# A minibinder for a transcriptional regulator

The target is a transcriptional regulator, possibly a single domain of it.

Target sequence: MASTPSVSELRRTKFARRLPAELSELAGPAHGTVSLPLHMAWSGLTQFDLERPRLRMSFYRIVLAEGMRDDLVQYLNHDLLISMWPVLRTLISRDIRDTWESAFTELTAHATAVA

Starting binder: NPIEYSKKTVAKLRALIRSLILKGAPPGEVYKEGRKLLIETDNEEDFEVQSSLIDFVIIELENELQ

Predicted starting complex, target first:
């Protein structure tokens, strides 16, 4: 039957294990400049000014794509994630997006806010 | 040649994204247009490759223009 998981199913399982139990655990900064840890700073740039919308979006995309549970908790801000999600959900892979939306109904409430 | 592909692709993408940033384009538009360019010019359809190249260019330009 469904005894051999697809690559997508394996990725979703992996991403699900990284999730915090609740969005309220996301304790990242809402303002100022943040530094990416070296294991996620493949571009060579480690500092992002969160007041600049395009940089903030790239920062969140990278953290969602590359971050482990501790990275997610440390770098993502609860309120910013929710407010940015309508655009952000189009910038991450389907496996990541579906994993987060399945786990946190707060994100699906905002998924249609952008017209 | 991976290196020359990356340099040429980055240059085209950089020109596009620079124009978008200068006209005030929001993040969503920048990624949308960047992905469209990568598909049209280099047939690059790998979502993560697209996103990483666009991230790199955004980060470089935002630091340059400020």
């Amino acid at each position: 039957m469904a005894s051999t998981p697809s690559v997508s199913e394996l990725r979703r399982t992996k991403f699900a294990r990284r999730l915090p139990a609740e969005l309220s655990e996301l304790a990242g900064p809402a303002h100022g400049t943040v530094s990416l840890p070296l294991h996620m700073a493949w571009s060579g740039l480690t500092q992002f000014d969160l007041e600049r919308p395009r940089l903030r979006m790239s920062f969140y995309r990278i953290v969602l794509a590359e971050g482990m549970r501790d990275d997610l908790v440390q770098y993502l801000n609860h309120d910013l994630l929710i407010s940015m999600w309508p655009v952000l959900r189009t910038l991450i892979s389907r496996d990541i997006r579906d994993t987060w939306e399945s786990a946190f109904t707060e994100l699906t409430a905002h998924a249609t806010a952008v017209a | 040649n991976p290196i020359e592909y990356s340099k040429k692709t980055v240059a085209k993408l950089r020109a596009l994204i620079r124009s978008l940033i200068l006209k005030g384009a929001p993040p969503g538009e920048v990624y949308k247009e960047g992905r469209k360019l990568l598909i049209e010019t280099d047939n690059e359809e790998d979502f993560e490759v697209q996103s990483s190249l666009i991230d790199f260019v955004i980060i470089e330009l935002e630091n340059e223009l400020q």

None of these binders has been made or assayed, and every structure and effect on binding is a prediction.

## The helices and the loops between them

The first variant, K8A/S51A in the binder, is predicted to bind better than the start and becomes the running best. Position 8, in helix 1, has no stable target contact as either residue. Position 51, in helix 3, rests against the target's R61 before and after. Alanine favors helices and may suit the aliphatic stem of that arginine, but the two substitutions cannot be credited separately.

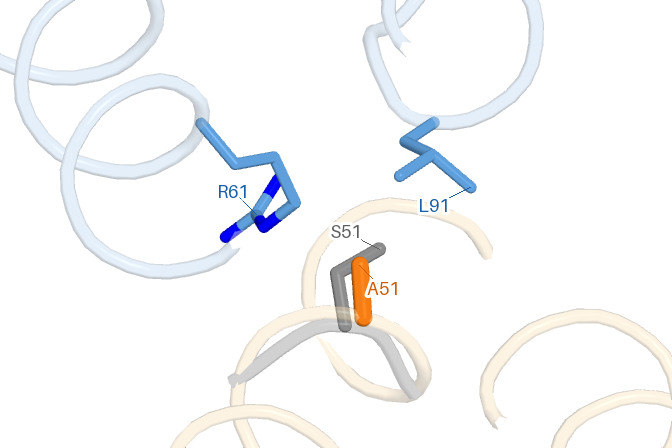
S51A near the target's R61 and L91, with the old side chain gray, the new one orange and target residues blue. In every panel, a dashed line is a polar contact in that particular model; the description keeps to bonds found in a majority of the models.

G24Y/P27K is computed to be strongly unfavorable against the running best. The binder's P27, in helix 2, had nestled against the target's P53, R54 and M57, while loop residue G24 only grazed R54. The binder now sits differently, and neither new residue keeps hold of the target. A flexible, positive lysine is probably a poor substitute for a compact ring beside an arginine, although losing the glycine may also disturb the loop.

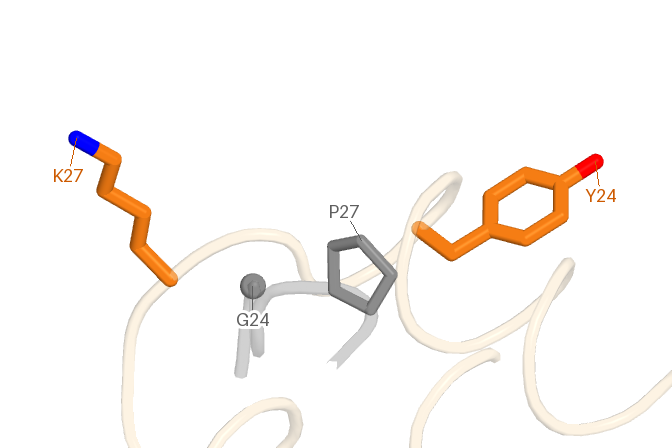
P27K and G24Y, with the old binder laid onto the new pose and no target residue close enough to draw.

With V10T/N43D, binding is predicted to improve, and both substitutions are carried forward. Neither position 10 in helix 1 nor position 43 in the loop before helix 3 engages the target steadily, before or after, so contacts do not explain the gain.

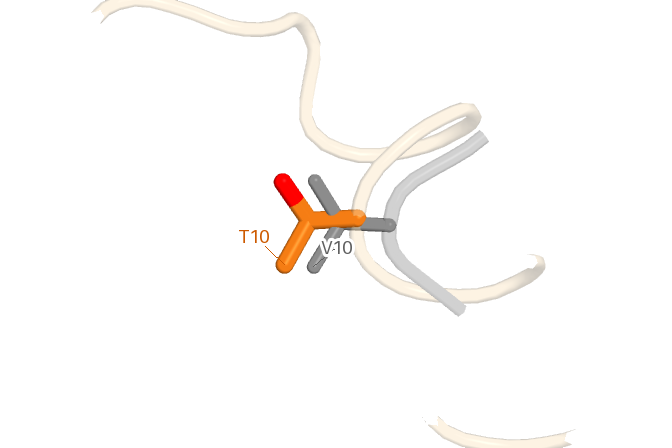
V10T, with no target residue close enough to draw.

P2I/P27R is predicted to bind far worse and is discarded. No reliable bound arrangement emerges, so there are no new contacts to read. The binder's P2 had no lasting contact to lose, which points suspicion at position 27, where a long, positive side chain again replaces the proline.

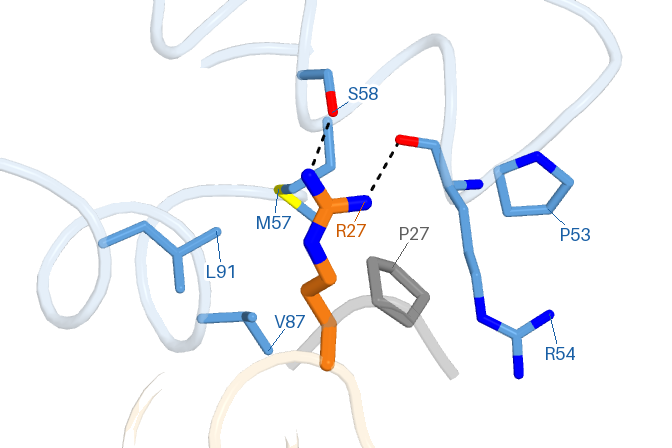
P27R with the target's P53, R54, M57, S58, V87 and L91.

## Along helix 3

A51E/F56L is computed to be roughly neutral, leaving the running best in place. The binder's E51 still lies against the target's R61 and also reaches L91, but forms no salt bridge. L56 touches the target's S43, as F56 did. Elsewhere, the binder's D55 loses the target's I62, and its I59 loses the target's L55. These gains and losses may cancel, or may each matter little.

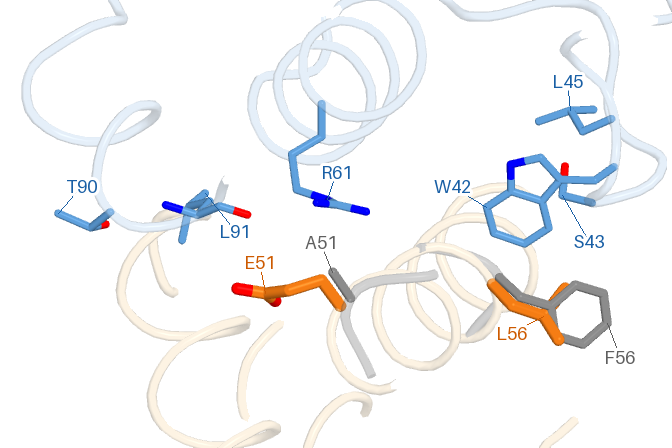
A51E and F56L with the target's W42, S43, L45, R61, T90 and L91.

S52A leaves predicted binding about the same and is not adopted. Either residue at binder position 52 sits against the target's W42, suggesting that the serine hydroxyl adds little beside this aromatic ring.

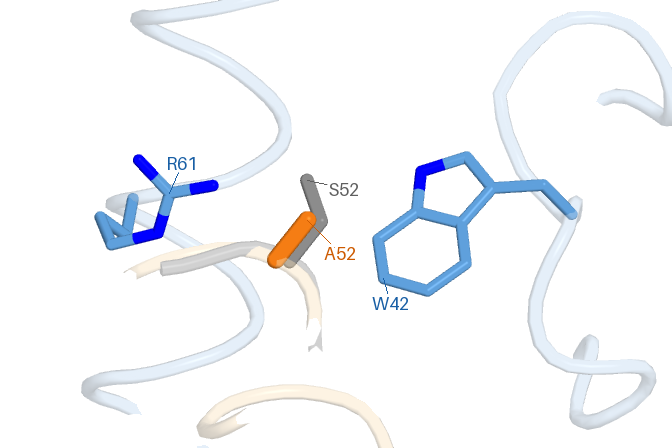
S52A with the target's W42 and R61.

I3V/E62Q is predicted to bind worse than the running best. Near the end of helix 3, the binder's E62 forms salt bridges with the target's R52 and R54, makes a backbone hydrogen bond to R52 and leans on L55. Glutamine keeps the backbone bond and hydrogen-bonds to R54, but without a charge it forms neither salt bridge. That is a plausible cause, though V3 also gives up the contact that I3, near the binder's N-terminus, made with the target's W42. The binder's I59 loses the target's L55 as well.

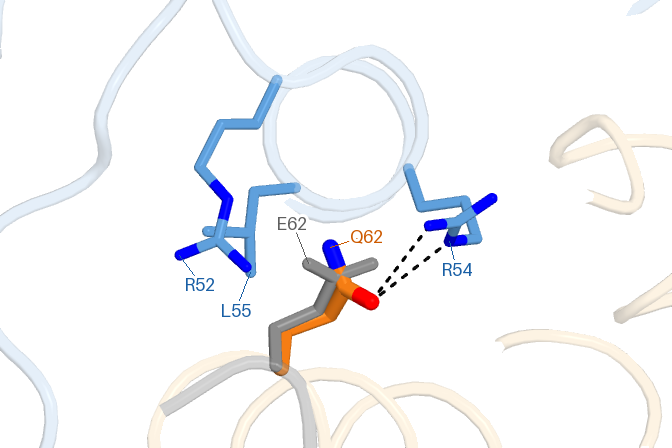
E62Q with the target's R52, R54 and L55.

For I59L, the computed effect is negligible, and isoleucine stays. Leucine preserves the hydrophobic contacts with the target's L45 and F48 but not with L55, while the binder's S52 slips off the target's W42. This patch seems to accept either shape of aliphatic side chain.

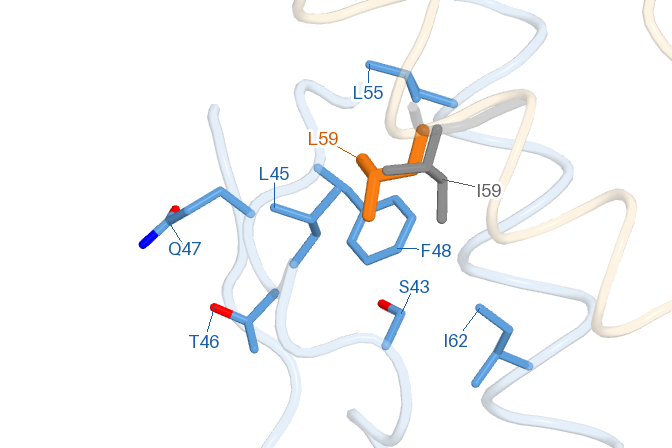
I59L with nearby target residues, including L45, F48 and L55.

## Around the target's R52 and R54

P27T/V30T, both in helix 2, is computed to be highly unfavorable, and the binder has no dependable placement on the target. The binder's V30 had only brushed the target's R54, whereas P27 covered P53, R54 and M57. Threonine is small and uncharged, so excess length or positive charge cannot explain every result at position 27. The proline's shape or backbone rigidity may be what counts, although it is never replaced alone.

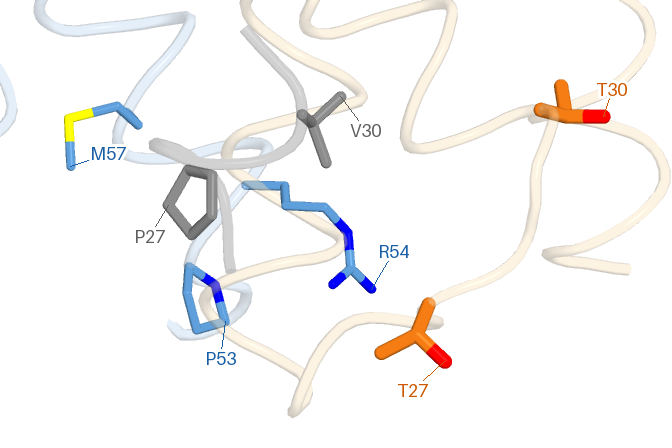
P27T and V30T, laid onto the earlier design's pose, with the target's P53, R54 and M57.

Predicted binding is worse with I3V/E62A, which is also dropped. The binder's A62 retains the backbone bond to the target's R52 and the contact with L55, but loses both salt bridges and no longer touches R54. As before, V3 misses the target's W42 and I59 loses the target's L55. With the same partner substitution, both alanine and glutamine fall short, which suggests that matching glutamate's shape is not enough.

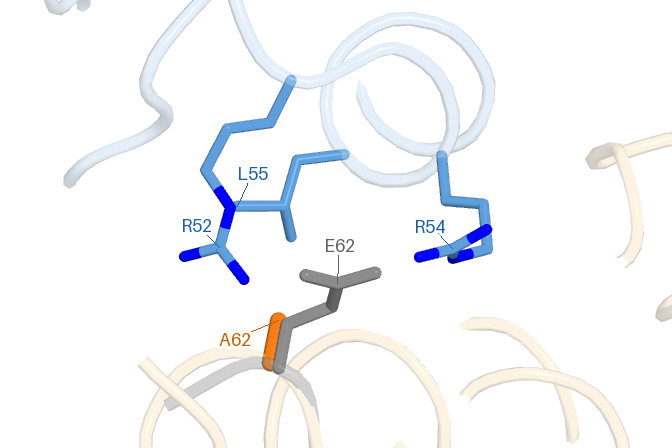
E62A with the target's R52, R54 and L55.

A25S is computed to make little difference and is not kept. This binder loop residue hydrogen-bonds to the target's R54 through the backbone, an interaction that serine preserves.

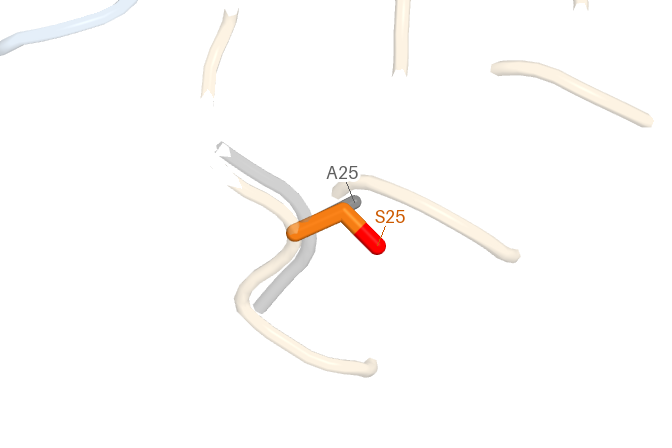
A25S, with no target residue close enough to draw.

The variant P2R/E62Y is predicted to bind worse. Binder position 2 remains out of steady contact. Y62 lies against the target's R52 and R54 and hydrogen-bonds to R54, but the salt bridges and the backbone bond to R52 disappear, as does I59's contact with the target's L55. The binder's E44 gains hydrogen bonds to the target's S93 and the backbone of R94, evidently too little to compensate.

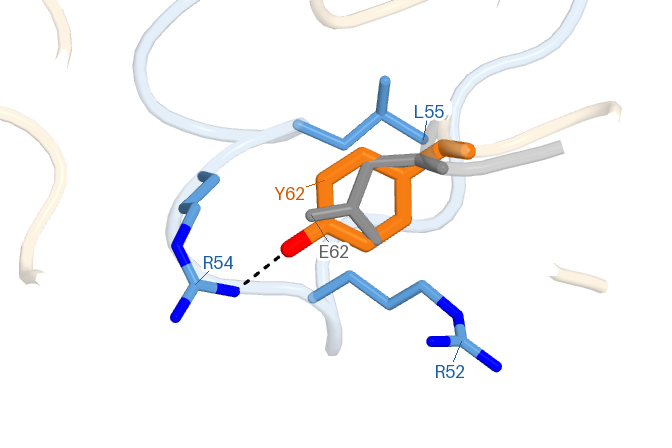
E62Y with the target's R52, R54 and L55.

E62H alone is computed to be strongly unfavorable. Histidine touches the target's R52 and L55 but makes no salt bridge or hydrogen bond, and the binder's I59 again parts from L55. This variant isolates position 62 and supports the inference that the two target arginines favor a carboxylate. The severity may reflect histidine's failure to supply even the hydrogen bonding that the other replacements retain.

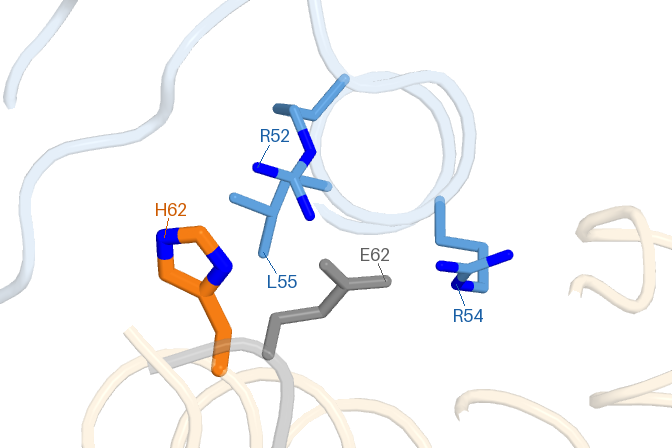
E62H with the target's R52, R54 and L55.

P2R/I21L is predicted to bind worse and is set aside. At position 21 in the binder's helix 1, leucine contacts the target's R54 just as isoleucine did, and the binder's R2 has no stable partner. The contacts leave this loss unexplained, and either substitution could be responsible.

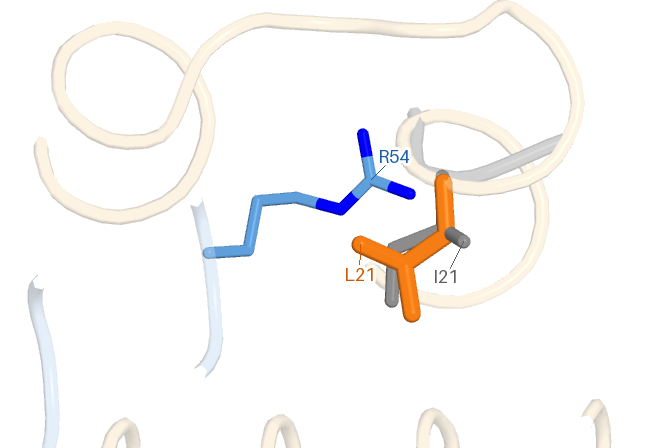
I21L with the target's R54.

## Around the target's R61 and W42

E48L/Q66E is computed to be unfavorable. The binder's E48, in helix 3, had formed a salt bridge with the target's R61, despite lying near the like charge of the target's E66. Leucine only skims R61 and S93, and the binder's Y31 loses its contact with R61. The binder's new C-terminal glutamate forms a salt bridge with the target's R52, which Q66 had scarcely reached, and its E44 gains a salt bridge to the target's R11 and a hydrogen bond to S93. The net loss suggests that pairing with R61 is worth more than these additions, though neither substitution is tried separately.

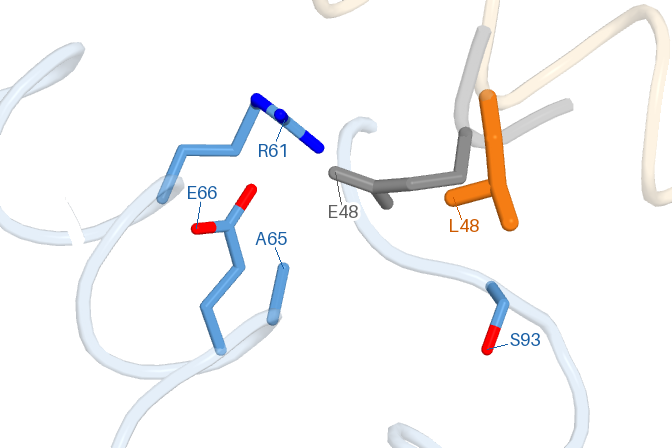
E48L with the target's R61, A65, E66 and S93.

F56K is predicted to bind better and becomes the running best. Phenylalanine at this helix 3 position touched the target's S43, whereas lysine lies against W42. Its methylene chain and positive tip can both suit a tryptophan ring, which may explain the gain. The binder's E44 also picks up contact with the target's R11 and a hydrogen bond to S93. I59 loses the target's L55 here too, so that contact appears dispensable.

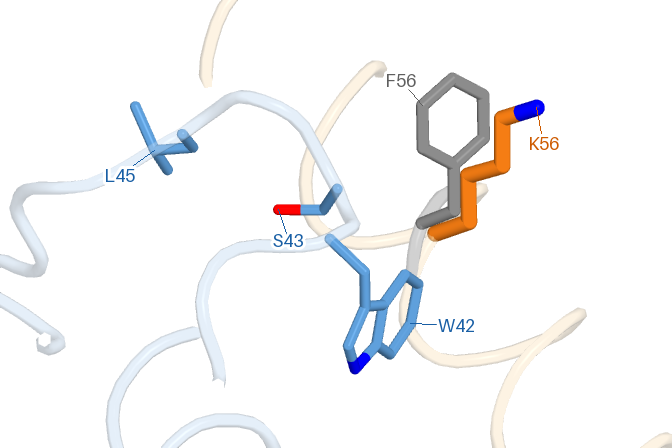
F56K with the target's W42, S43 and L45.

## The whole interface

The best design overall carries K8A/V10T/N43D/S51A/F56K. It is predicted to bind far better than the start, with a confidently modelled interface.

Final binder: NPIEYSKATTAKLRALIRSLILKGAPPGEVYKEGRKLLIETDDEEDFEVQASLIDKVIIELENELQ

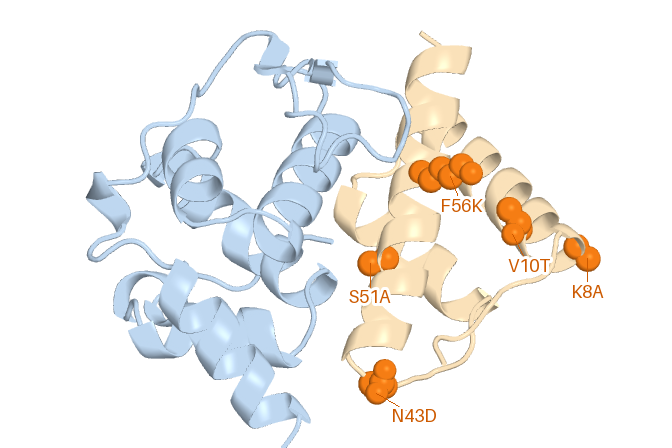
The final complex, with the target pale blue, the binder pale orange and the side chains that differ from the start as orange spheres.

The predictions favor a binder that meets the target's arginines with carboxylates: E62 for R52 and R54, most clearly, and E48 for R61. The binder's D55 also pairs with R61, and its E45 with the target's R11, though neither is varied.

They also favor proline at binder position 27, against the target's P53, R54 and M57, an aliphatic residue at 59, against L45 and F48, and lysine at 56, beside W42. Serine or alanine serves at binder positions 25 and 52. The binder's Y31 and F47 provide aromatic contacts around the target's L91, but their importance is untested.

The changes to avoid, on these predictions, are replacing the binder's P27, removing the negative charge at 62, and giving up the salt bridge at 48 in exchange for one at the C-terminus.